The binder covers an arginine-rich surface of the target, a bacterial CdiA-CT RNase A domain-containing protein from Cyanophyceae. This surface takes in an exposed loop, several strands and parts of neighbouring helices. All structures and binding effects described here are computed, and none has been measured.

Target sequence: MLTHWKQSLAKSAGLLAVLTLVQSLYFTQSASAQCVPSNFSSNWLQRQEYLGGHTIDRHVGKSDQQLVDRLINAPRISAASTYSDLGTAATNIQAALRANRNRLNSWVLDAARGEKRAVNYRAREVVGRVASRPASMSNISNSRKLRAVMKKTAKGDCLLLTSYPAR

Starting minibinder, 83 residues: QKKYKDLKESIKAYQENPKPGTEEEKEEFMEQLMGDAIQAAGQADGENSDAQLTDADFEKFIKENFPPEHQEFLREQYKKYKQ

This is the structural model for those sequences.
């Protein structure tokens, strides 16, 4: 009888040690948040918008007149810009994030929740149009440059807060 | 010099239109201002740059480029941008 109790206590201690090791591994894996996902789903940009991003609403498929109107109605901004279409936006934003993957993934580990990080990127193609001041249809040009602004979420990963063609 | 052009244009746009805007307009202004500052701090004009301003660099930047009456507003927006 005493040997059964000692063996049961030893088995319970062994199970407890294995459970704590497994829990430590899970906590370590959960602490490994990624800012730039390993793969982008086909609706990744739309999901960013659904989760609180502003890229599509502000910066996709705008006409030249809408860009001029934006500058008139928002007198503090220096430029108004748009990606040509949703596919161009998604492709080139993802390229920008991939080019900055290591920096963004390292940054997100140390960033405060709600903290923002901007990256600049020069695409291999024209990504959209940029209206500059003075606000006029004649002050709009094509651009290959873009900015992406990432925000650390409450969950510890990243949201694309906004992205736009830059001057 | 090209690396400061977009930053100067953002400052000029603010200085010419200092009146309060909506919260969305203020947020977009700070996003453009910070993006212009990062681009200016980068080593290559318009390249893949993620150079960051320190808080001291930002304080120096606003003191040198904006009148005192607007500096408090910019400090407030900078705090929001960082959070």

In the starting model, binder helix 1 and the loop after it lie against the target loop bearing Arg76 and Ser78. Helix 2 runs from there across the target strands, and the next binder loop reaches target Arg103 and Arg117. Each step mutates the parent, meaning the best design so far, and is compared with it.

## Step 1: Glu25Asp+Phe29Trp

Glu25Asp+Phe29Trp reduces predicted binding. Both positions are in helix 2, where the parent's Glu25 rests against target Ala74 and its Phe29 grazes target Arg76. Aspartate keeps the charge but shortens the reach, while tryptophan adds bulk. The variant has no reliable placement on the target, and the two effects cannot be separated. The parent is retained.

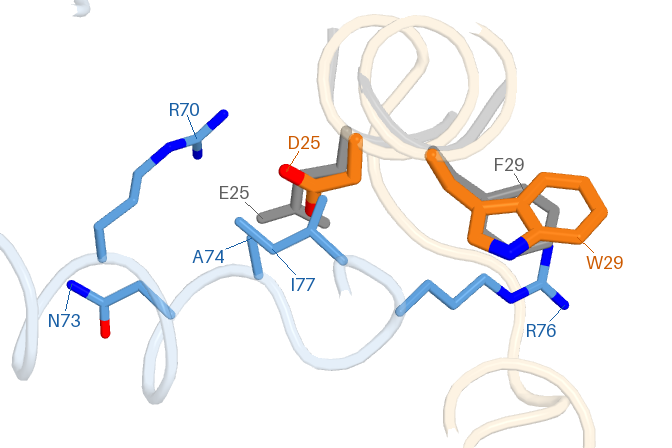
Glu25Asp+Phe29Trp, with old side chains in gray, new ones in orange, and target residues including Ala74, Arg76 and Ile77 in blue. In every panel, a dashed line is a polar contact in that particular model; the discussion ignores those that don't recur across predictions.

## Step 2: Glu25Gln

With Glu25Gln, predicted affinity falls sharply. The contact with target Ala74 gives way to an uncertain binding mode. Glutamine is about the size of glutamate but neutral, which suggests that negative charge matters beside this basic loop. Binder Glu25 stays.

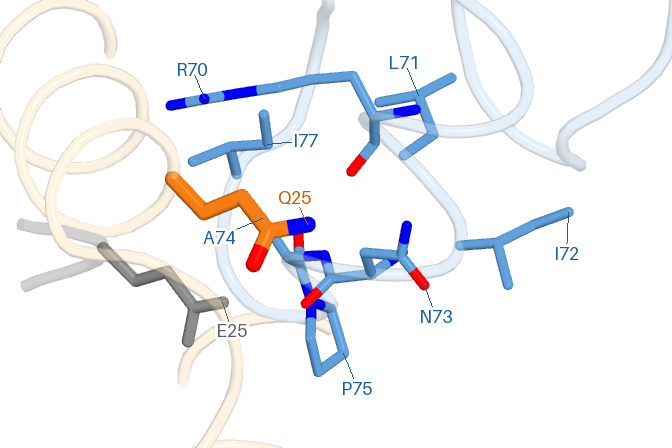
Glu25Gln, laid onto the parent's pose, near target Arg70, Ala74 and Ile77.

## Step 3: Leu53Phe

The Leu53Phe variant is predicted to bind much more tightly and becomes the parent. Leucine at this loop position has no consistent target contact, and phenylalanine only brushes target Arg117. The clearer gains lie elsewhere: binder Ala13 meets target Pro75, and binder Glu25 forms a salt bridge with target Arg76 and a hydrogen bond to its backbone. The larger ring may help settle the binder into a better fit, since its own contact hardly explains so large an effect.

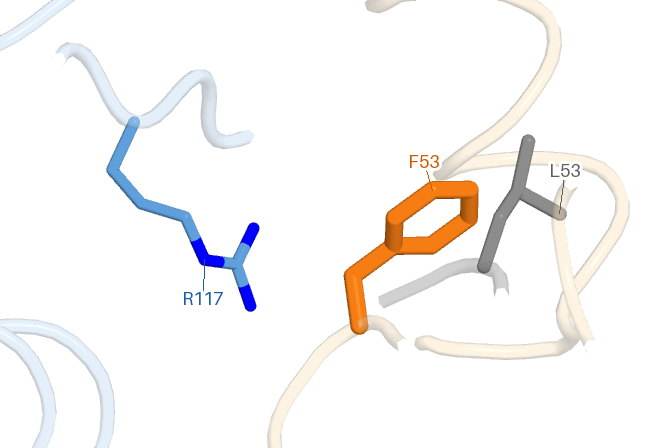
Leu53Phe beside target Arg117, with the old binder laid onto the new pose.

## Step 4: Glu25Lys

Glu25Lys is predicted to be severely damaging and is discarded. The parent's glutamate lies against target Ala74 and holds target Arg76 by both side chain and backbone, whereas the variant cannot be placed with confidence. Lysine probably turns an attraction to that arginine into repulsion.

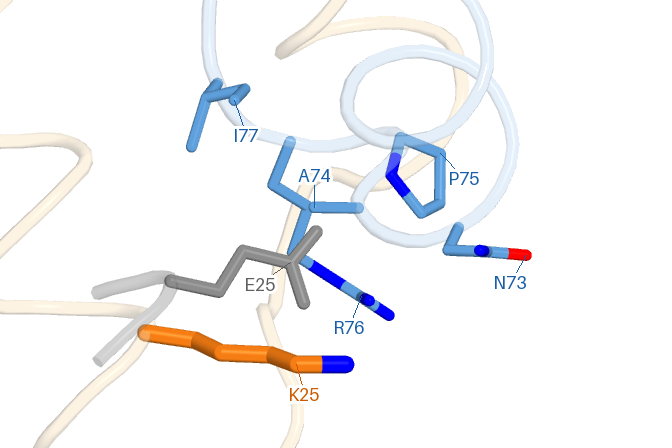
Glu25Lys, laid onto the parent's pose, near target Ala74, Arg76 and Ile77.

## Step 5: Gly21Ala

Gly21Ala improves predicted binding and is carried forward. In the loop before helix 2, glycine scarcely reaches target Arg76, while alanine packs against it. The added methyl group plausibly fills a small gap and may also restrain the loop. The gain comes despite the loss of binder Glu9's contact with target Arg133 and binder Glu24's salt bridge with target Arg58.

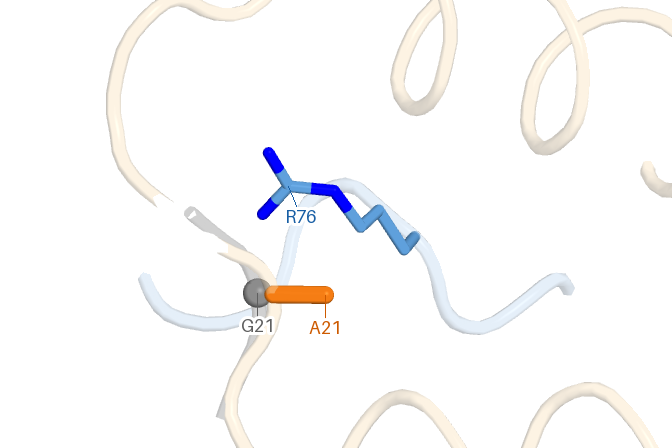
Gly21Ala beside target Arg76.

## Step 6: Gly35Trp

Gly35Trp underperforms the parent in silico by a wide margin. Glycine in helix 2 makes a backbone hydrogen bond to target Asn120, which tryptophan replaces with packing against Asn120 and Arg147. Binder Gln43 gains a backbone hydrogen bond to target Arg103. However, binder Glu31 loses its contacts with target Thr162 and Tyr164, and binder Gln32 loses its bond to the backbone of target Ser78. The bulky ring likely wedges the helix away from the strands, and the mutation is dropped.

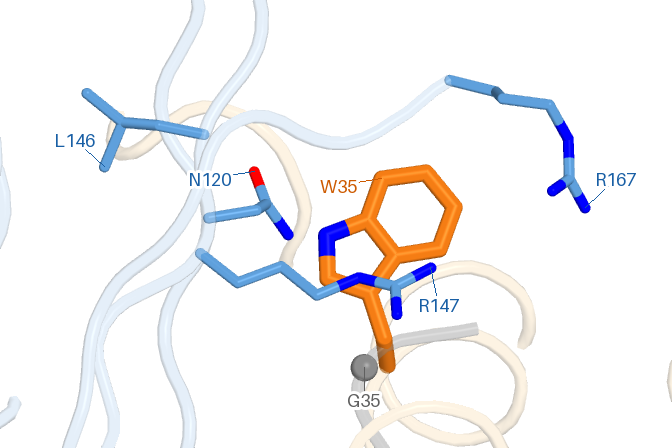
Gly35Trp among target Asn120, Leu146, Arg147 and Arg167.

## Step 7: Tyr14Phe+Glu31His

Predicted affinity rises with Tyr14Phe+Glu31His, and both mutations enter the parent. In helix 1, phenylalanine lies against target Arg76 as tyrosine does. In helix 2, histidine keeps glutamate's contact with target Thr162 and backbone hydrogen bond to target Tyr164, and adds packing against target Val149 and Tyr164. Binder Glu28 loses a hydrogen bond to target His59. A ring may suit this partly hydrophobic strand patch better than a carboxylate, but neither mutation is tested alone, so the gain belongs to the pair.

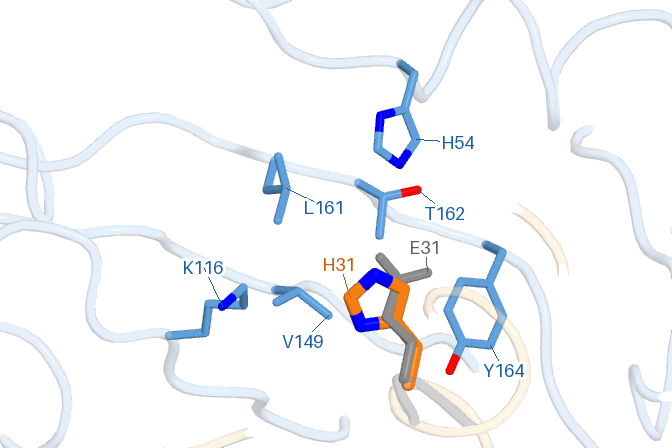
Glu31His with target Val149, Leu161, Thr162 and Tyr164.

## Step 8: Asp6Gln+Glu25Trp

The Asp6Gln+Glu25Trp variant is predicted to bind far more weakly and is set aside. In the parent, Asp6 of helix 1 touches target Ser78, while Glu25 fits against target Ala74, Arg76 and Ile77. No dependable complex emerges for the variant. Losing the salt bridge to Arg76 would fit steps 2 and 4, although the change at position 6 may contribute.

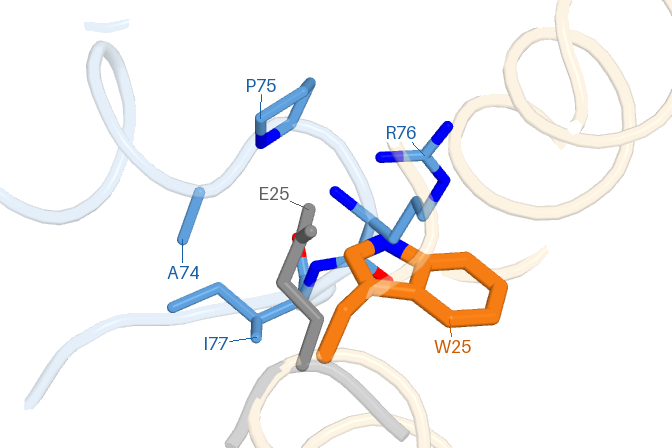
Glu25Trp, laid onto the parent's pose, beside target Ala74, Pro75, Arg76 and Ile77.

## Step 9: Asp36Ala+Ala51Gly

Asp36Ala+Ala51Gly greatly reduces predicted binding, so the parent stands. Its Asp36, in helix 2, forms a salt bridge with target Arg147, and the backbone of its loop residue Ala51 hydrogen-bonds to target Arg103. The variant's position is too uncertain to assign contacts. Alanine cannot form the salt bridge, and glycine may loosen the loop; either or both could be responsible.

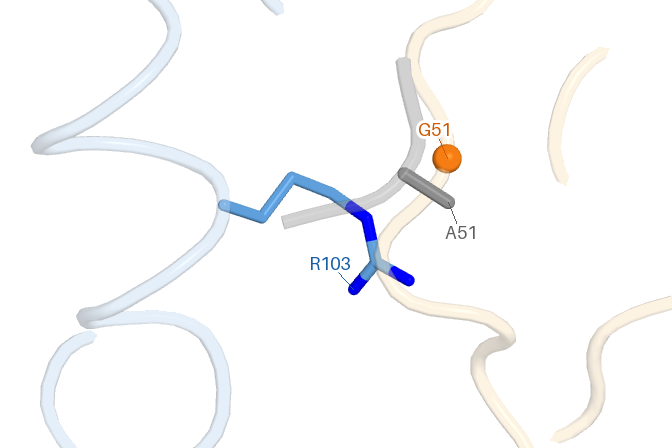
Ala51Gly, laid onto the parent's pose, beside target Arg103.

## Step 10: Glu25Asn+Phe29Arg

For Glu25Asn+Phe29Arg, predicted affinity falls steeply, and neither mutation is kept. Asparagine removes the charge that pairs with target Arg76, and arginine puts a positive charge where binder Phe29 lightly touches that same residue. Both changes could disfavor an approach to the basic loop, though there is no trustworthy bound arrangement in which to check this.

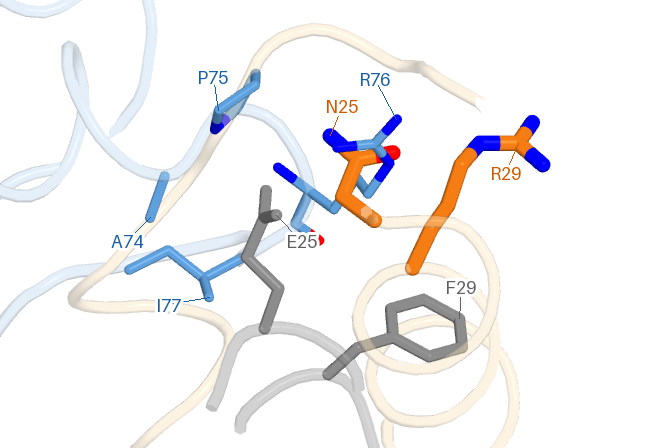
Glu25Asn+Phe29Arg, laid onto the parent's pose, near target Ala74, Arg76 and Ile77.

## Step 11: Gln39Asp

Gln39Asp leaves predicted binding essentially unchanged. The helix 2 glutamine only skims target Asn120, Lys145, Arg147 and Arg167, whereas aspartate makes a hydrogen bond to Asn120 and a salt bridge with Arg147. Meanwhile, target Arg103 loses its packing with binder Gln43 and its hydrogen bond with the backbone of binder Glu47. The gains and losses may cancel, and the parent keeps Gln39.

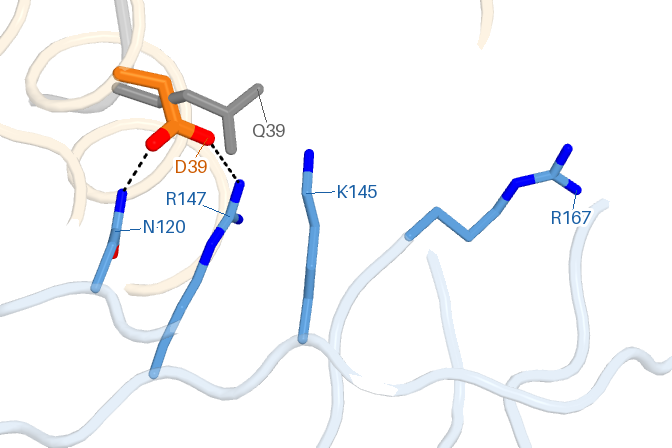
Gln39Asp among target Asn120, Lys145, Arg147 and Arg167.

## Step 12: Phe14Asp

Phe14Asp underperforms in silico and is not adopted. Aspartate still contacts target Arg76 and adds a salt bridge, but that arginine loses its packing with binder Ala13 and its hydrogen bond with the backbone of binder Asn17. Binder Ser10 shifts its hydrogen bond from the backbone of target Ser78 to the side chain, and binder Asp50 gains contact with target Asn102. The aromatic ring appears to support a set of contacts around Arg76 that is worth more than one extra charge pair.

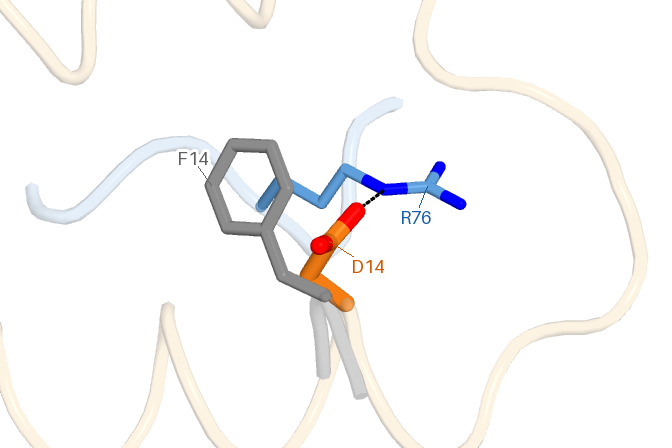
Phe14Asp beside target Arg76.

## Step 13: Lys19Ala+His31Arg

Lys19Ala+His31Arg is predicted to be highly damaging, leaving the parent in place. The binder docks differently. Its loop residue 19 loses a backbone hydrogen bond to target Arg76 and has no stable partner. Its residue 31 leaves target Val149, Thr162 and Tyr164 for target Ala99, close to the like charge of target Arg103. A long cationic side chain may suit the strand patch poorly, but the two mutations are not separated.

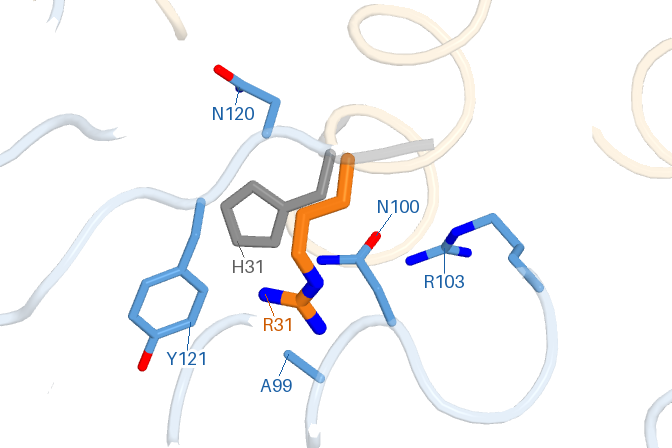
His31Arg near target Ala99, Asn100 and Arg103, with the old binder laid onto the new pose.

## Step 14: Glu25Leu

With Glu25Leu, the binder is predicted to bind much more weakly, and glutamate is retained. Leucine could in principle pack against target Ala74 and Ile77, but its side chain can supply neither the salt bridge nor the hydrogen bond to target Arg76. The variant finds no well-defined site, suggesting that hydrophobic contact alone is insufficient here.

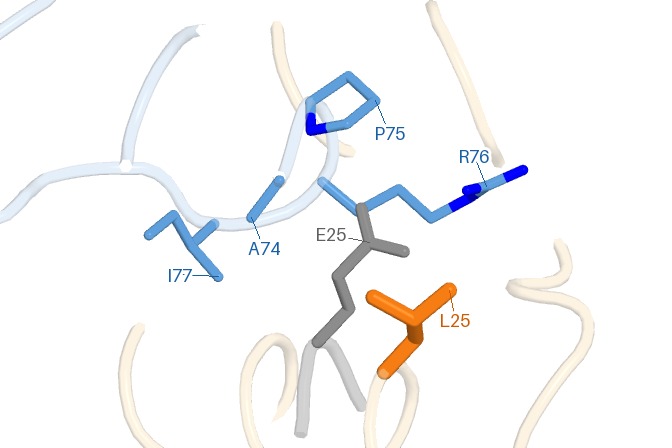
Glu25Leu, laid onto the parent's pose, beside target Ala74, Arg76 and Ile77.

## Step 15: Asp6His

Asp6His is predicted to be tolerated, with no clear advantage, so the parent keeps aspartate. Histidine preserves the contact with target Ser78 and adds one with target Arg133. Binder Asp45 gains packing against target Arg122, while binder Ser10 and Ala13 lose packing against target Arg76 and Pro75, respectively. Negative charge at position 6 seems dispensable in this parent.

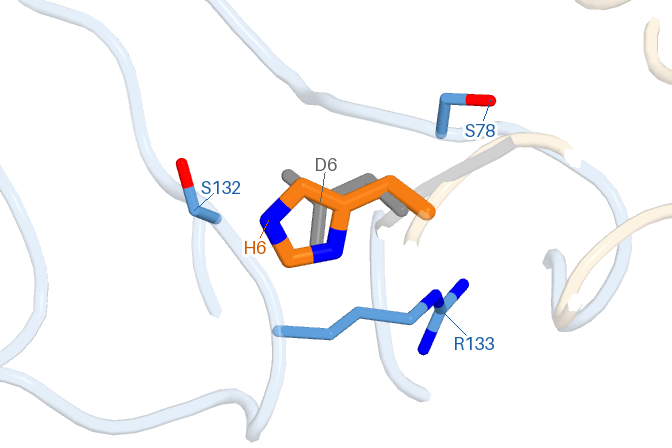
Asp6His with target Ser78, Ser132 and Arg133.

## The resulting design and its interface

The best design of the series carries Tyr14Phe+Gly21Ala+Glu31His+Leu53Phe. It is predicted to bind far more tightly than the starting design, and its interface is modelled with confidence.

Final sequence: QKKYKDLKESIKAFQENPKPATEEEKEEFMHQLMGDAIQAAGQADGENSDAQFTDADFEKFIKENFPPEHQEFLREQYKKYKQ

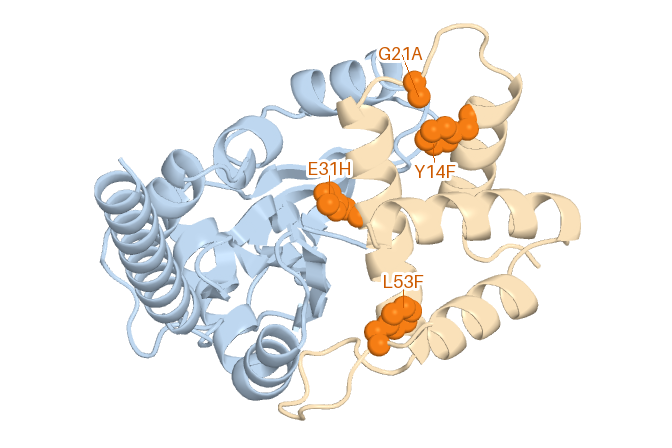
The final complex, with the target in pale blue, the binder in pale orange and the side chains that differ from the start as orange spheres.

The predictions favor a binder that surrounds target Arg76. Binder Glu25 supplies charge and reach, Phe14 and Ala21 supply packing, and the backbones of Asn17 and Lys19 add hydrogen bonds. Every variant lacking Glu25 has reduced predicted binding, with the smallest loss in the one that keeps an acid there.

Along the target strands, the models favor glycine at binder position 35 and a histidine ring at 31, the latter tested only together with Phe14. Binder Gln32 hydrogen-bonds to target Ser78 and Ala79, while binder Glu24, Glu27, Glu28 and Asp36 pair with target arginines, although their individual contributions are not isolated. Phenylalanine is strongly favored over leucine at binder position 53 despite little direct contact, and positions 6 and 39 accept histidine and aspartate, respectively.

The predictions argue against a neutral or positive side chain at binder position 25, bulk at 35, and trading the ring at 14 for an acid. They also disfavor Asp36Ala+Ala51Gly and Lys19Ala+His31Arg as pairs. Even on this basic surface, an added salt bridge brings no predicted gain in the variants where existing packing and backbone hydrogen bonds are lost with it.